The target is an SCP2 domain-containing protein from leotiomyceta: MAAAQAKRIQANCKIIWGADCDYNLEIETDDHVNYTCHVQKDFGDSYGPPLTMTSLCRTSEVAWAELDRMLGLWATQVKRGTPMTKDERLEIFGGPRGEHKKLLNTFMEYEERMGAKPT

The starting binder is a nanobody, numbered sequentially along its chain: QVQLQESGGGLVQPGGSLRLSCAASGFPFSLYSMSWVRQAPGEGREWVSYINPATGFTYYARSVKGRFTIARDNVKNTLYLLMDSLKSDDTAVYYCARYDDGLFSPQPTFHWGQGTQVTVSS

This is the structural model for those sequences.
């Protein structure tokens, strides 16, 4: 991952989740066929839960580019100060080719149906 | 309503194996990211493993990587943690956790199970 890309990703993480900690950025692979990147808060002696991750990507370079794309859009949305719209959720979390938009739509439809239920 | 029930904990010797299960109900299990989290006596919570519903890709804390395996069965609505080569440092209460907004929230919150005790002792 290029130094400029890494710096941009870290800056966007701080916009999205707060500037009071650093963020651990990791890439994982299954037999070098698929790659995914994820983000966690760095508490020094441990990491928090995965805050987000990319979809499966063909190469490590594509996985880092996808994380960069997602977090750039997400940071821009956070800076607007308004709630994330459905279209923004689909573009940010729907995958580089939109391959997860169907799953995400199903989740959002479930949330809408259940939103009136008591907690 | 959301329910998560862990089972499969117990007393095991070092080097032993256990399989933890988490039965999920009250929500569409296949749409949610799930994690295992553990808490040893007098310590904070440590995220052990997670599994993404969209990609199926898994994460493991470095302390358990290569020894533990997370899996999910979306037909049975059950999350698993297969633990091998257990060490005394693995002694903890293990919790099943659901990400409340799936994977799609800037500030994740969770539903927690009741926990199951794992004790690794000779």
């Amino acid at each position: 991952m290029a130094a400029a890309q890494a710096k941009r990703i870290q800056a966007n993480c701080k916009i999205i989740w707060g500037a009071d900690c650093d963020y651990n950025l990791e890439i994982e692979t299954d037999d070098h066929v698929n790659y995914t990147c994820h983000v966690q808060k760095d508490f020094g002696d441990s990491y928090g839960p995965p805050l987000t991750m990319t979809s499966l990507c063909r190469t490590s370079e594509v996985a880092w580019a996808e994380l960069d794309r997602m977090l750039g859009l997400w940071a821009t949305q956070v800076k607007r100060g308004t709630p994330m719209t459905k279209d923004e959720r689909l573009e940010i979390f729907g995958g580089p080719r939109g391959e997860h938009k169907k799953l995400l739509n199903t989740f959002m439809e479930y949330e809408e149906r259940m939103g009136a239920k008591p907690t | 309503q959301v329910q998560l029930q862990e089972s499969g904990g117990g007393l095991v010797q070092p080097g032993g194996s256990l399989r933890l299960s988490c039965a999920a109900s009250g929500f569409p299990f296949s749409l949610y990211s799930m994690s295992w989290v553990r808490q040893a006596p007098g310590e904070g919570r440590e995220w052990v493993s997670y599994i993404n519903p969209a990609t199926g890709f898994t994460y493991y804390a470095r302390s358990v990587k290569g020894r533990f395996t997370i899996a999910r069965d979306n037909v049975k609505n059950t999350l698993y943690l297969l633990m091998d080569s257990l060490k005394s440092d693995d002694t903890a209460v293990y919790y099943c956790a659901r990400y409340d907004d799936g994977l799609f929230s800037p500030q994740p919150t969770f539903h927690w199970g009741q926990g199951t005790q794992v004790t690794v002792s000779s």

All structures and binding effects described here are predicted rather than measured.

What does Gly26Asp/Tyr32Gly/Tyr50Glu do to the starting binder?

Predicted binding is much weaker, and no reliable complex emerges. The variant gives up the rings of Tyr32, which lies against target Phe107, and Tyr50, which covers target Pro50 and Met53. A carboxylate probably suits that nonpolar patch poorly, though the mutations cannot be judged separately.

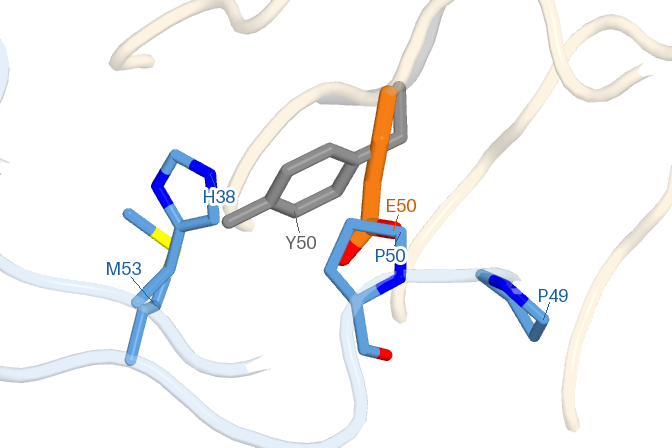
Tyr50Glu is overlaid on the earlier pose near target Pro50 and Met53, with the old side chain gray, the new one orange and target residues blue. Here and below, any dashes link polar atoms that lie close in one sampled model; the text goes by what most predictions agree on, which may be fewer bonds.

How does Phe57His/Tyr59Trp/Phe110Ile compare?

Predicted binding is essentially unchanged, so the starting design remains the current lead. His57 keeps target Thr36 and Leu56 but trades Glu28 and Thr29 for Met53, while Trp59 hydrogen-bonds to target His38 and reaches Pro50. These gains may offset the losses: position 110 leaves target Pro49, and binder Tyr99 and Phe104 lose their hydrogen bonds.

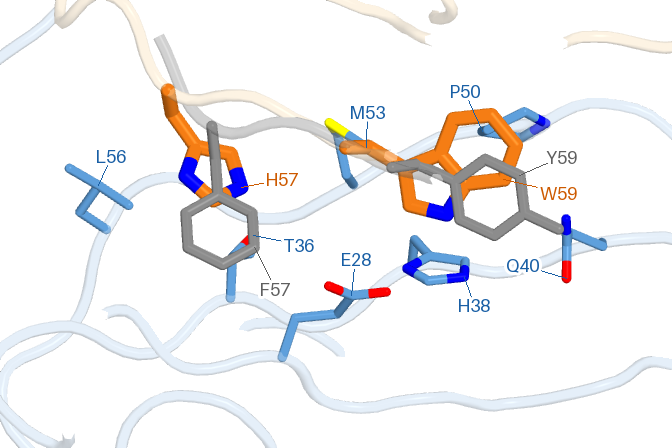
Phe57His/Tyr59Trp is shown with target Thr36, His38, Pro50 and Leu56.

What happens with Asn52Asp/Tyr59His/Ser105Gly?

This variant ranks higher and becomes the current lead. Where Asn52 rested on target Met53, Asp52 hydrogen-bonds to target His100, a plausible partner for a carboxylate. His59 retains target His38 and adds Glu28 and Met53, while Gly105 only grazes the surface. Any of the three could contribute.

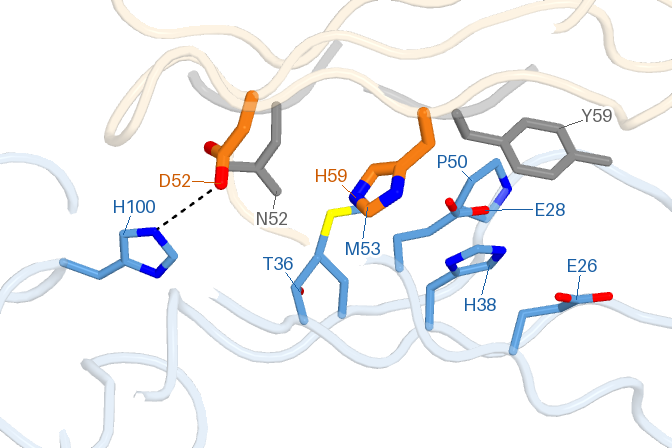
Asn52Asp/Tyr59His appears with target Glu28, His38, Met53 and His100.

How does Phe27Val/Pro28Trp/Asp101Leu fare?

It ranks far lower, with no dependable binding mode. Replacing Asp101 removes a like charge near target Glu111, which might be expected to help. However, tryptophan may be too large where Pro28 meets target Tyr110, and losing proline could loosen the binder's CDR1 loop.

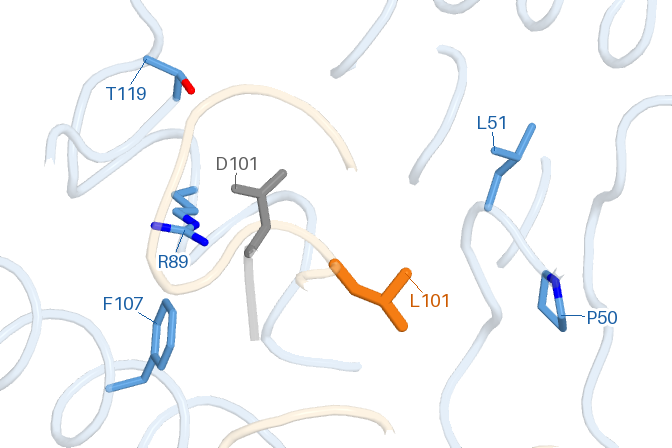
Asp101Leu is overlaid on the earlier pose near target Arg89 and Phe107.

What is the effect of Leu31Ile/Thr55Tyr/Phe57Asp?

It is predicted to be strongly deleterious, leaving the binder's placement uncertain. In the current lead, Leu31 touches target Leu103, Thr106 and Phe107, Thr55 meets target Leu56, and Phe57 spreads across target Glu28, Thr29, Asp30, Thr36 and Leu56. Swapping that ring for a negative charge beside acidic residues is a likely liability.

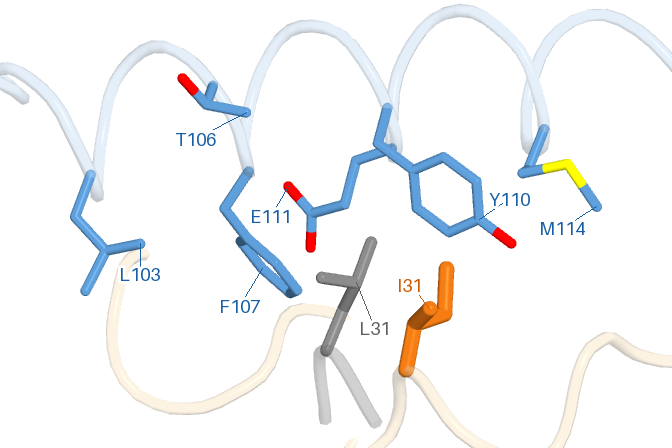
Leu31Ile is shown with target Leu103, Thr106 and Phe107.

What about Tyr99Phe/Gly105Lys?

Predicted binding is sharply reduced, and the complex is poorly defined. Phe99 lacks the hydroxyl that lets tyrosine bond to the backbone of target Pro50. Lys105 puts a long, charged chain where glycine skims target Trp17, Trp74 and Phe93, possibly crowding that aromatic surface.

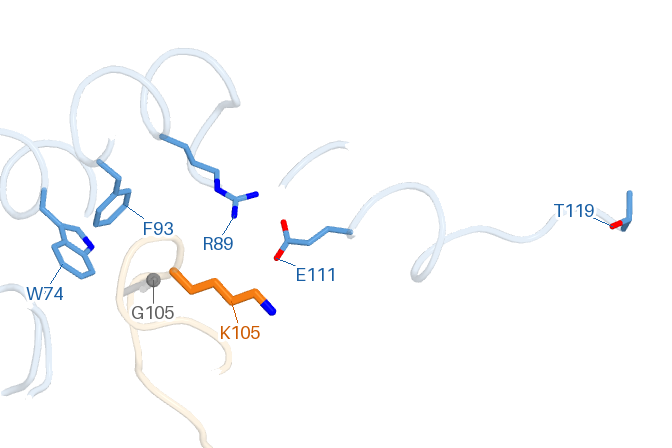
Gly105Lys appears with target Trp74, Arg89 and Phe93.

Where does Tyr99Ala/Phe104Met/Phe110Leu rank?

It ranks far lower and cannot be placed with confidence. The binder's CDR3 loop loses the rings of Tyr99 at target Pro49 and Pro50, Phe104 at target Phe93, and Phe110 at target Pro49. Aromatic faces fit well against prolines and other rings, and the replacements probably reproduce that fit poorly.

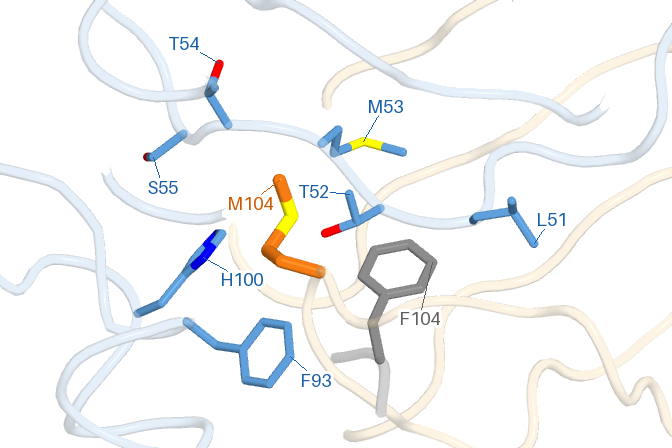
Phe104Met is overlaid on the earlier pose near target Met53 and Phe93.

What does His59Tyr/Asp101Asn/Gln107Asn change?

It is predicted to be about neutral and is not carried forward. Tyr59 holds target Glu28 and Met53 but loses His38. Asn101 removes the like charge near target Glu111, Asn107 drops faint contacts with target Ile16 and Trp17, and binder Pro106 loses its backbone hydrogen bond to that tryptophan. Small gains and losses may cancel.

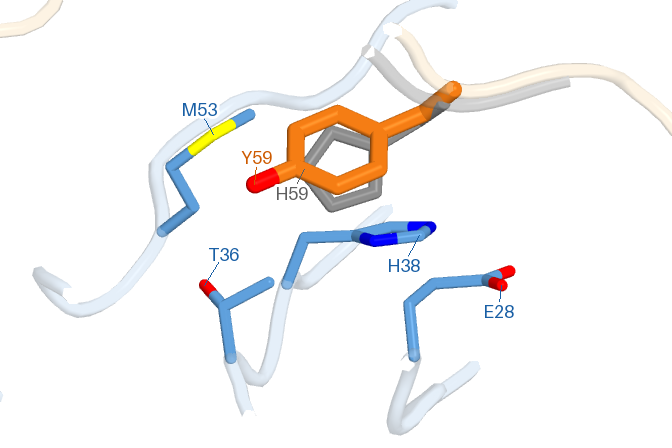
His59Tyr is shown with target Glu28, Thr36, His38 and Met53.

How does the binder respond to Tyr32Asn/Leu103Ile?

Predicted binding is much weaker, with no trustworthy geometry. Binder Leu103 only brushes target Phe93, so the more evident loss is the Tyr32 ring against target Phe107. Isoleucine, which branches close to the backbone, could also disturb CDR3.

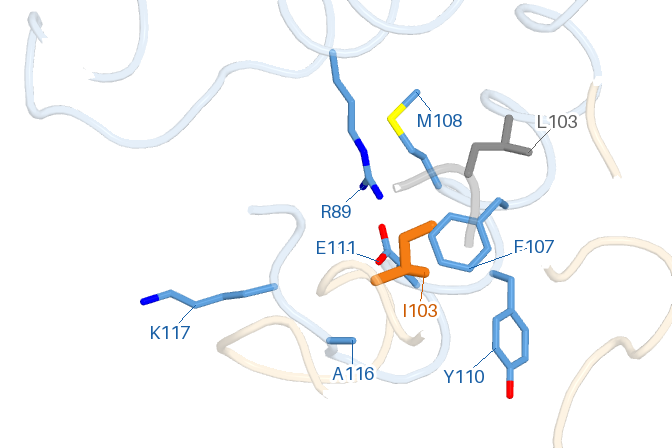
Leu103Ile is overlaid on the earlier pose near target Arg89, Phe107 and Glu111.

What comes of Tyr50Ser/Phe104Tyr?

Predicted binding is improved, making this the current lead. Tyr104 keeps target Phe93, adds Thr52 and Met53, and bonds through its backbone to target Arg89. Ser50 surrenders most of the old contact with target Pro50 and Met53, perhaps making room for Tyr104. Binder His59 and Tyr60 gain hydrogen bonds to target Glu28 as binder Lys65 loses its salt bridge there.

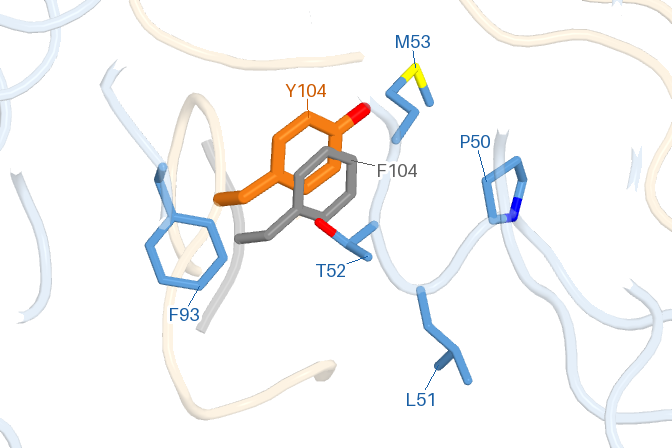
Phe104Tyr appears with target Thr52, Met53 and Phe93.

How does Thr55Arg/Asp100Pro/Tyr104Arg turn out?

It is computed to be highly unfavorable and yields no credible complex. Binder Thr55 and Asp100 have only marginal contacts, whereas Arg104 replaces a ring lodged against target Met53 and Phe93 with a charge. That mismatch, or a loop constrained by Pro100, could explain the drop.

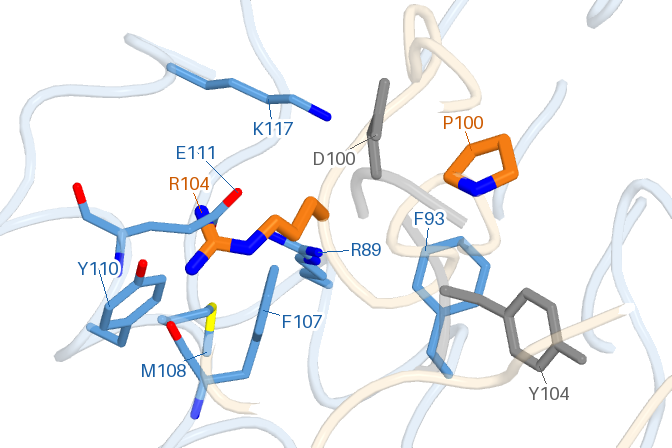
Asp100Pro/Tyr104Arg is overlaid on the earlier pose near target Arg89, Phe93 and Phe107.

What follows from Ser50Thr/Tyr99Ser/Thr109Leu?

The variant ranks far lower. Thr50 stays in light contact with target Pro50, and position 109 has no lasting contact before or after. Ser99 loses both the packing and the hydrogen bond at target Pro50, making it the likeliest cause.

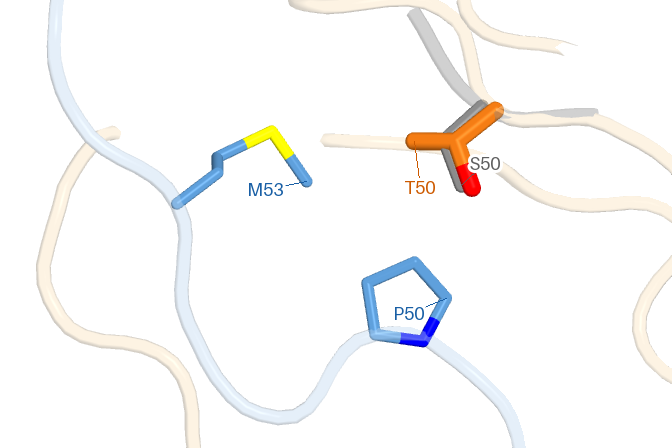
Ser50Thr is shown with target Pro50 and Met53.

How does His59Met/Leu103Gln/Phe110Arg compare with the current lead?

Predicted binding is greatly reduced. Met59 touches target His38, Pro50 and Met53 but forfeits the hydrogen bond to Glu28. Gln103 leaves target His100, Arg110 leaves target Pro49, and binder Trp47 loses its backbone pairing with target Tyr47. The restored salt bridge from binder Lys65 apparently cannot compensate.

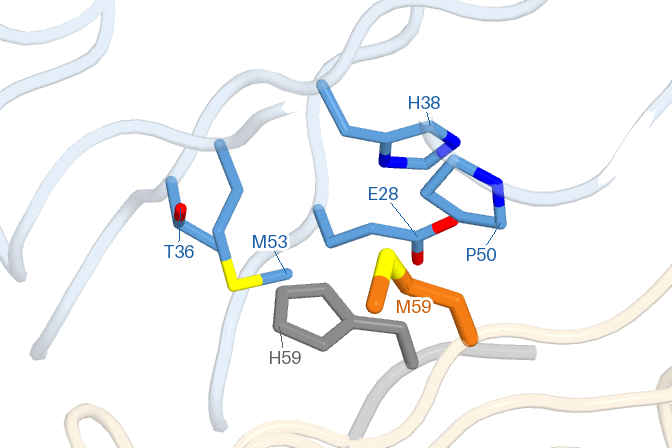
His59Met appears with target Glu28, His38, Pro50 and Met53.

What does Leu31Tyr/Gly102Met/Pro106Met do?

It is predicted to be strongly deleterious. Tyr31 trades target Thr106 for Tyr110, Met102 settles against target Phe107, Tyr110 and Glu111, and position 106 shifts from target Met84 to Phe93. These contacts do not explain the drop; glycine and proline may be needed to shape CDR3.

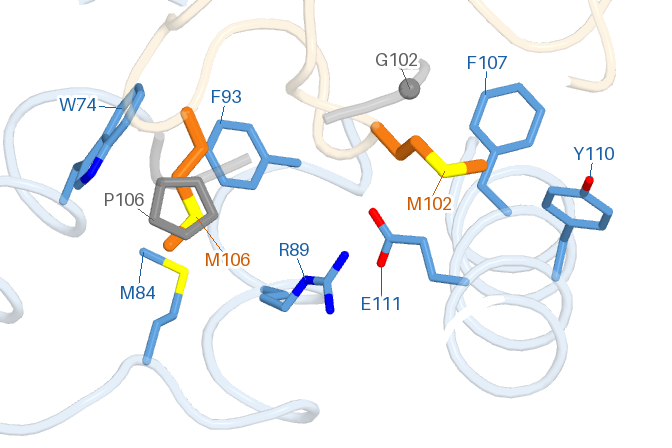
Gly102Met/Pro106Met is shown with target Met84, Phe93, Phe107 and Tyr110.

And His59Arg/Tyr99Ile?

This pair ranks far lower. Position 59 switches its hydrogen bond from target Glu28 to Thr36, Ile99 loses hold of target Pro50, and binder Leu31 comes away from target Thr106 and Phe107. Every variant replacing Tyr99 fares badly, suggesting that it matters, although none changes it alone.

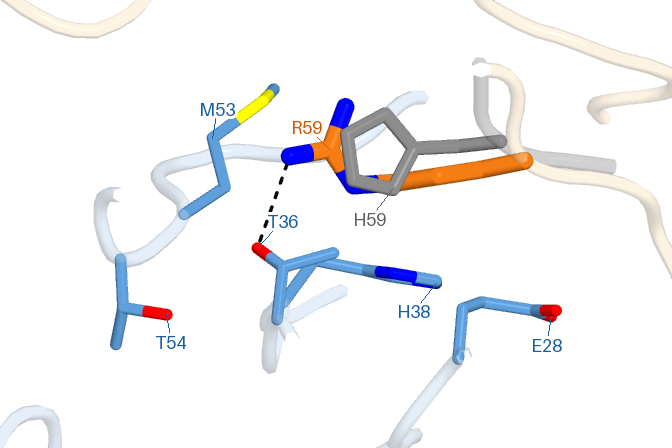
His59Arg appears with target Glu28, Thr36, His38 and Met53.

What results from Leu31Tyr/Tyr32Met/Pro106Ile?

Predicted binding is much weaker, and no clear arrangement is found. Binder Leu31 and Tyr32, both partners of target Phe107, change along with the proline that meets target Met84. Poorer packing and altered loop shape are both plausible.

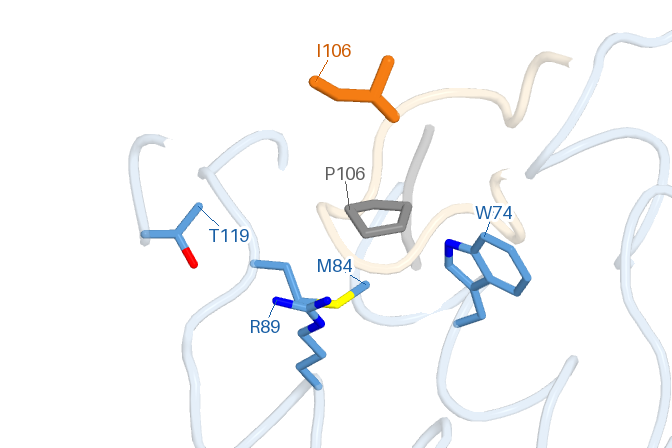
Pro106Ile is shown with target Trp74, Met84 and Arg89.

How does Ser33Gly/Ala54Phe/His59Tyr fare?

Predicted binding is much stronger, and the variant becomes the current lead. Ala54 scarcely reached the target, whereas Phe54 lies against its helical His100, Leu103 and Leu104. Tyr59 hydrogen-bonds to target Thr36 instead of Glu28 and adds contact with His38. Position 33 has no steady contact either way. The surface newly covered by Phe54 is an attractive explanation, but no variant isolates it.

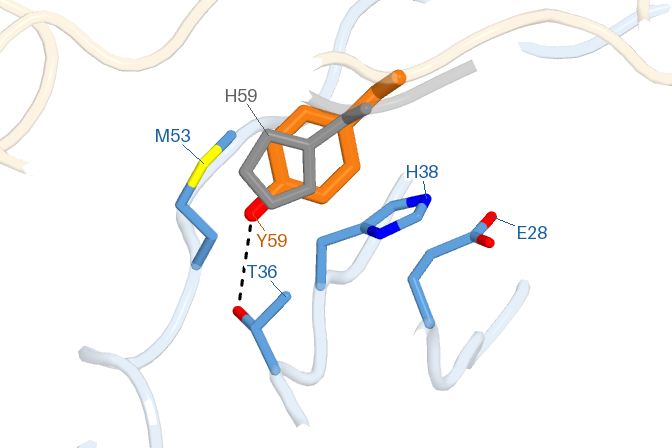
His59Tyr appears with target Glu28, Thr36, His38 and Met53.

Which design ranks highest overall?

It carries Ser33Gly/Tyr50Ser/Asn52Asp/Ala54Phe/Phe104Tyr/Ser105Gly, with position 59 back to tyrosine. It ranks far higher than the start, and its interface is confidently predicted.

Its sequence is: QVQLQESGGGLVQPGGSLRLSCAASGFPFSLYGMSWVRQAPGEGREWVSSIDPFTGFTYYARSVKGRFTIARDNVKNTLYLLMDSLKSDDTAVYYCARYDDGLYGPQPTFHWGQGTQVTVSS

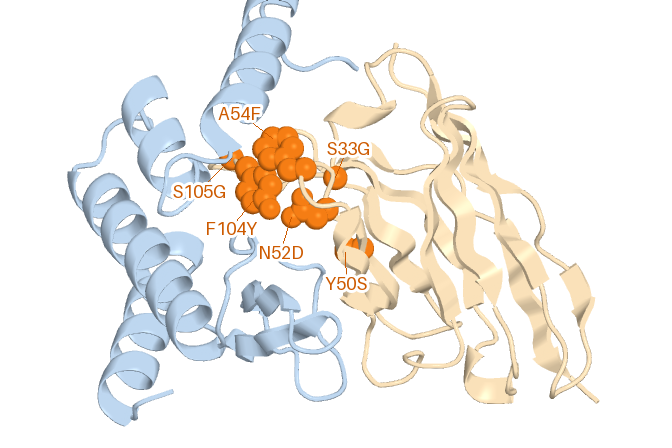
The whole final complex shows the target in pale blue and the binder in pale orange, with side chains that differ from the start as orange spheres.

What does this target want from a binder?

The predictions favor aromatic side chains across several patches. In CDR2, these are Phe54 against target His100, Leu103 and Leu104, and rings at 57 and 59 over the target strands bearing Glu28, Thr36 and His38. Binder Trp47, Tyr99 and Phe110 engage the target's Pro49–Pro50 loop, Tyr104 spans target Met53 and Phe93, and Pro28, Leu31 and Tyr32 cover target Phe107 and Tyr110. A small residue at binder position 50 suits the Tyr104 design, and Asp52 is accommodated.

The predictions disfavor variants that replace binder Tyr32, Tyr99, Gly102 or Pro106, or put charges at 50, 57, 59, 104, 105 or 110. Because the mutations come in groups, each of these preferences remains an inference.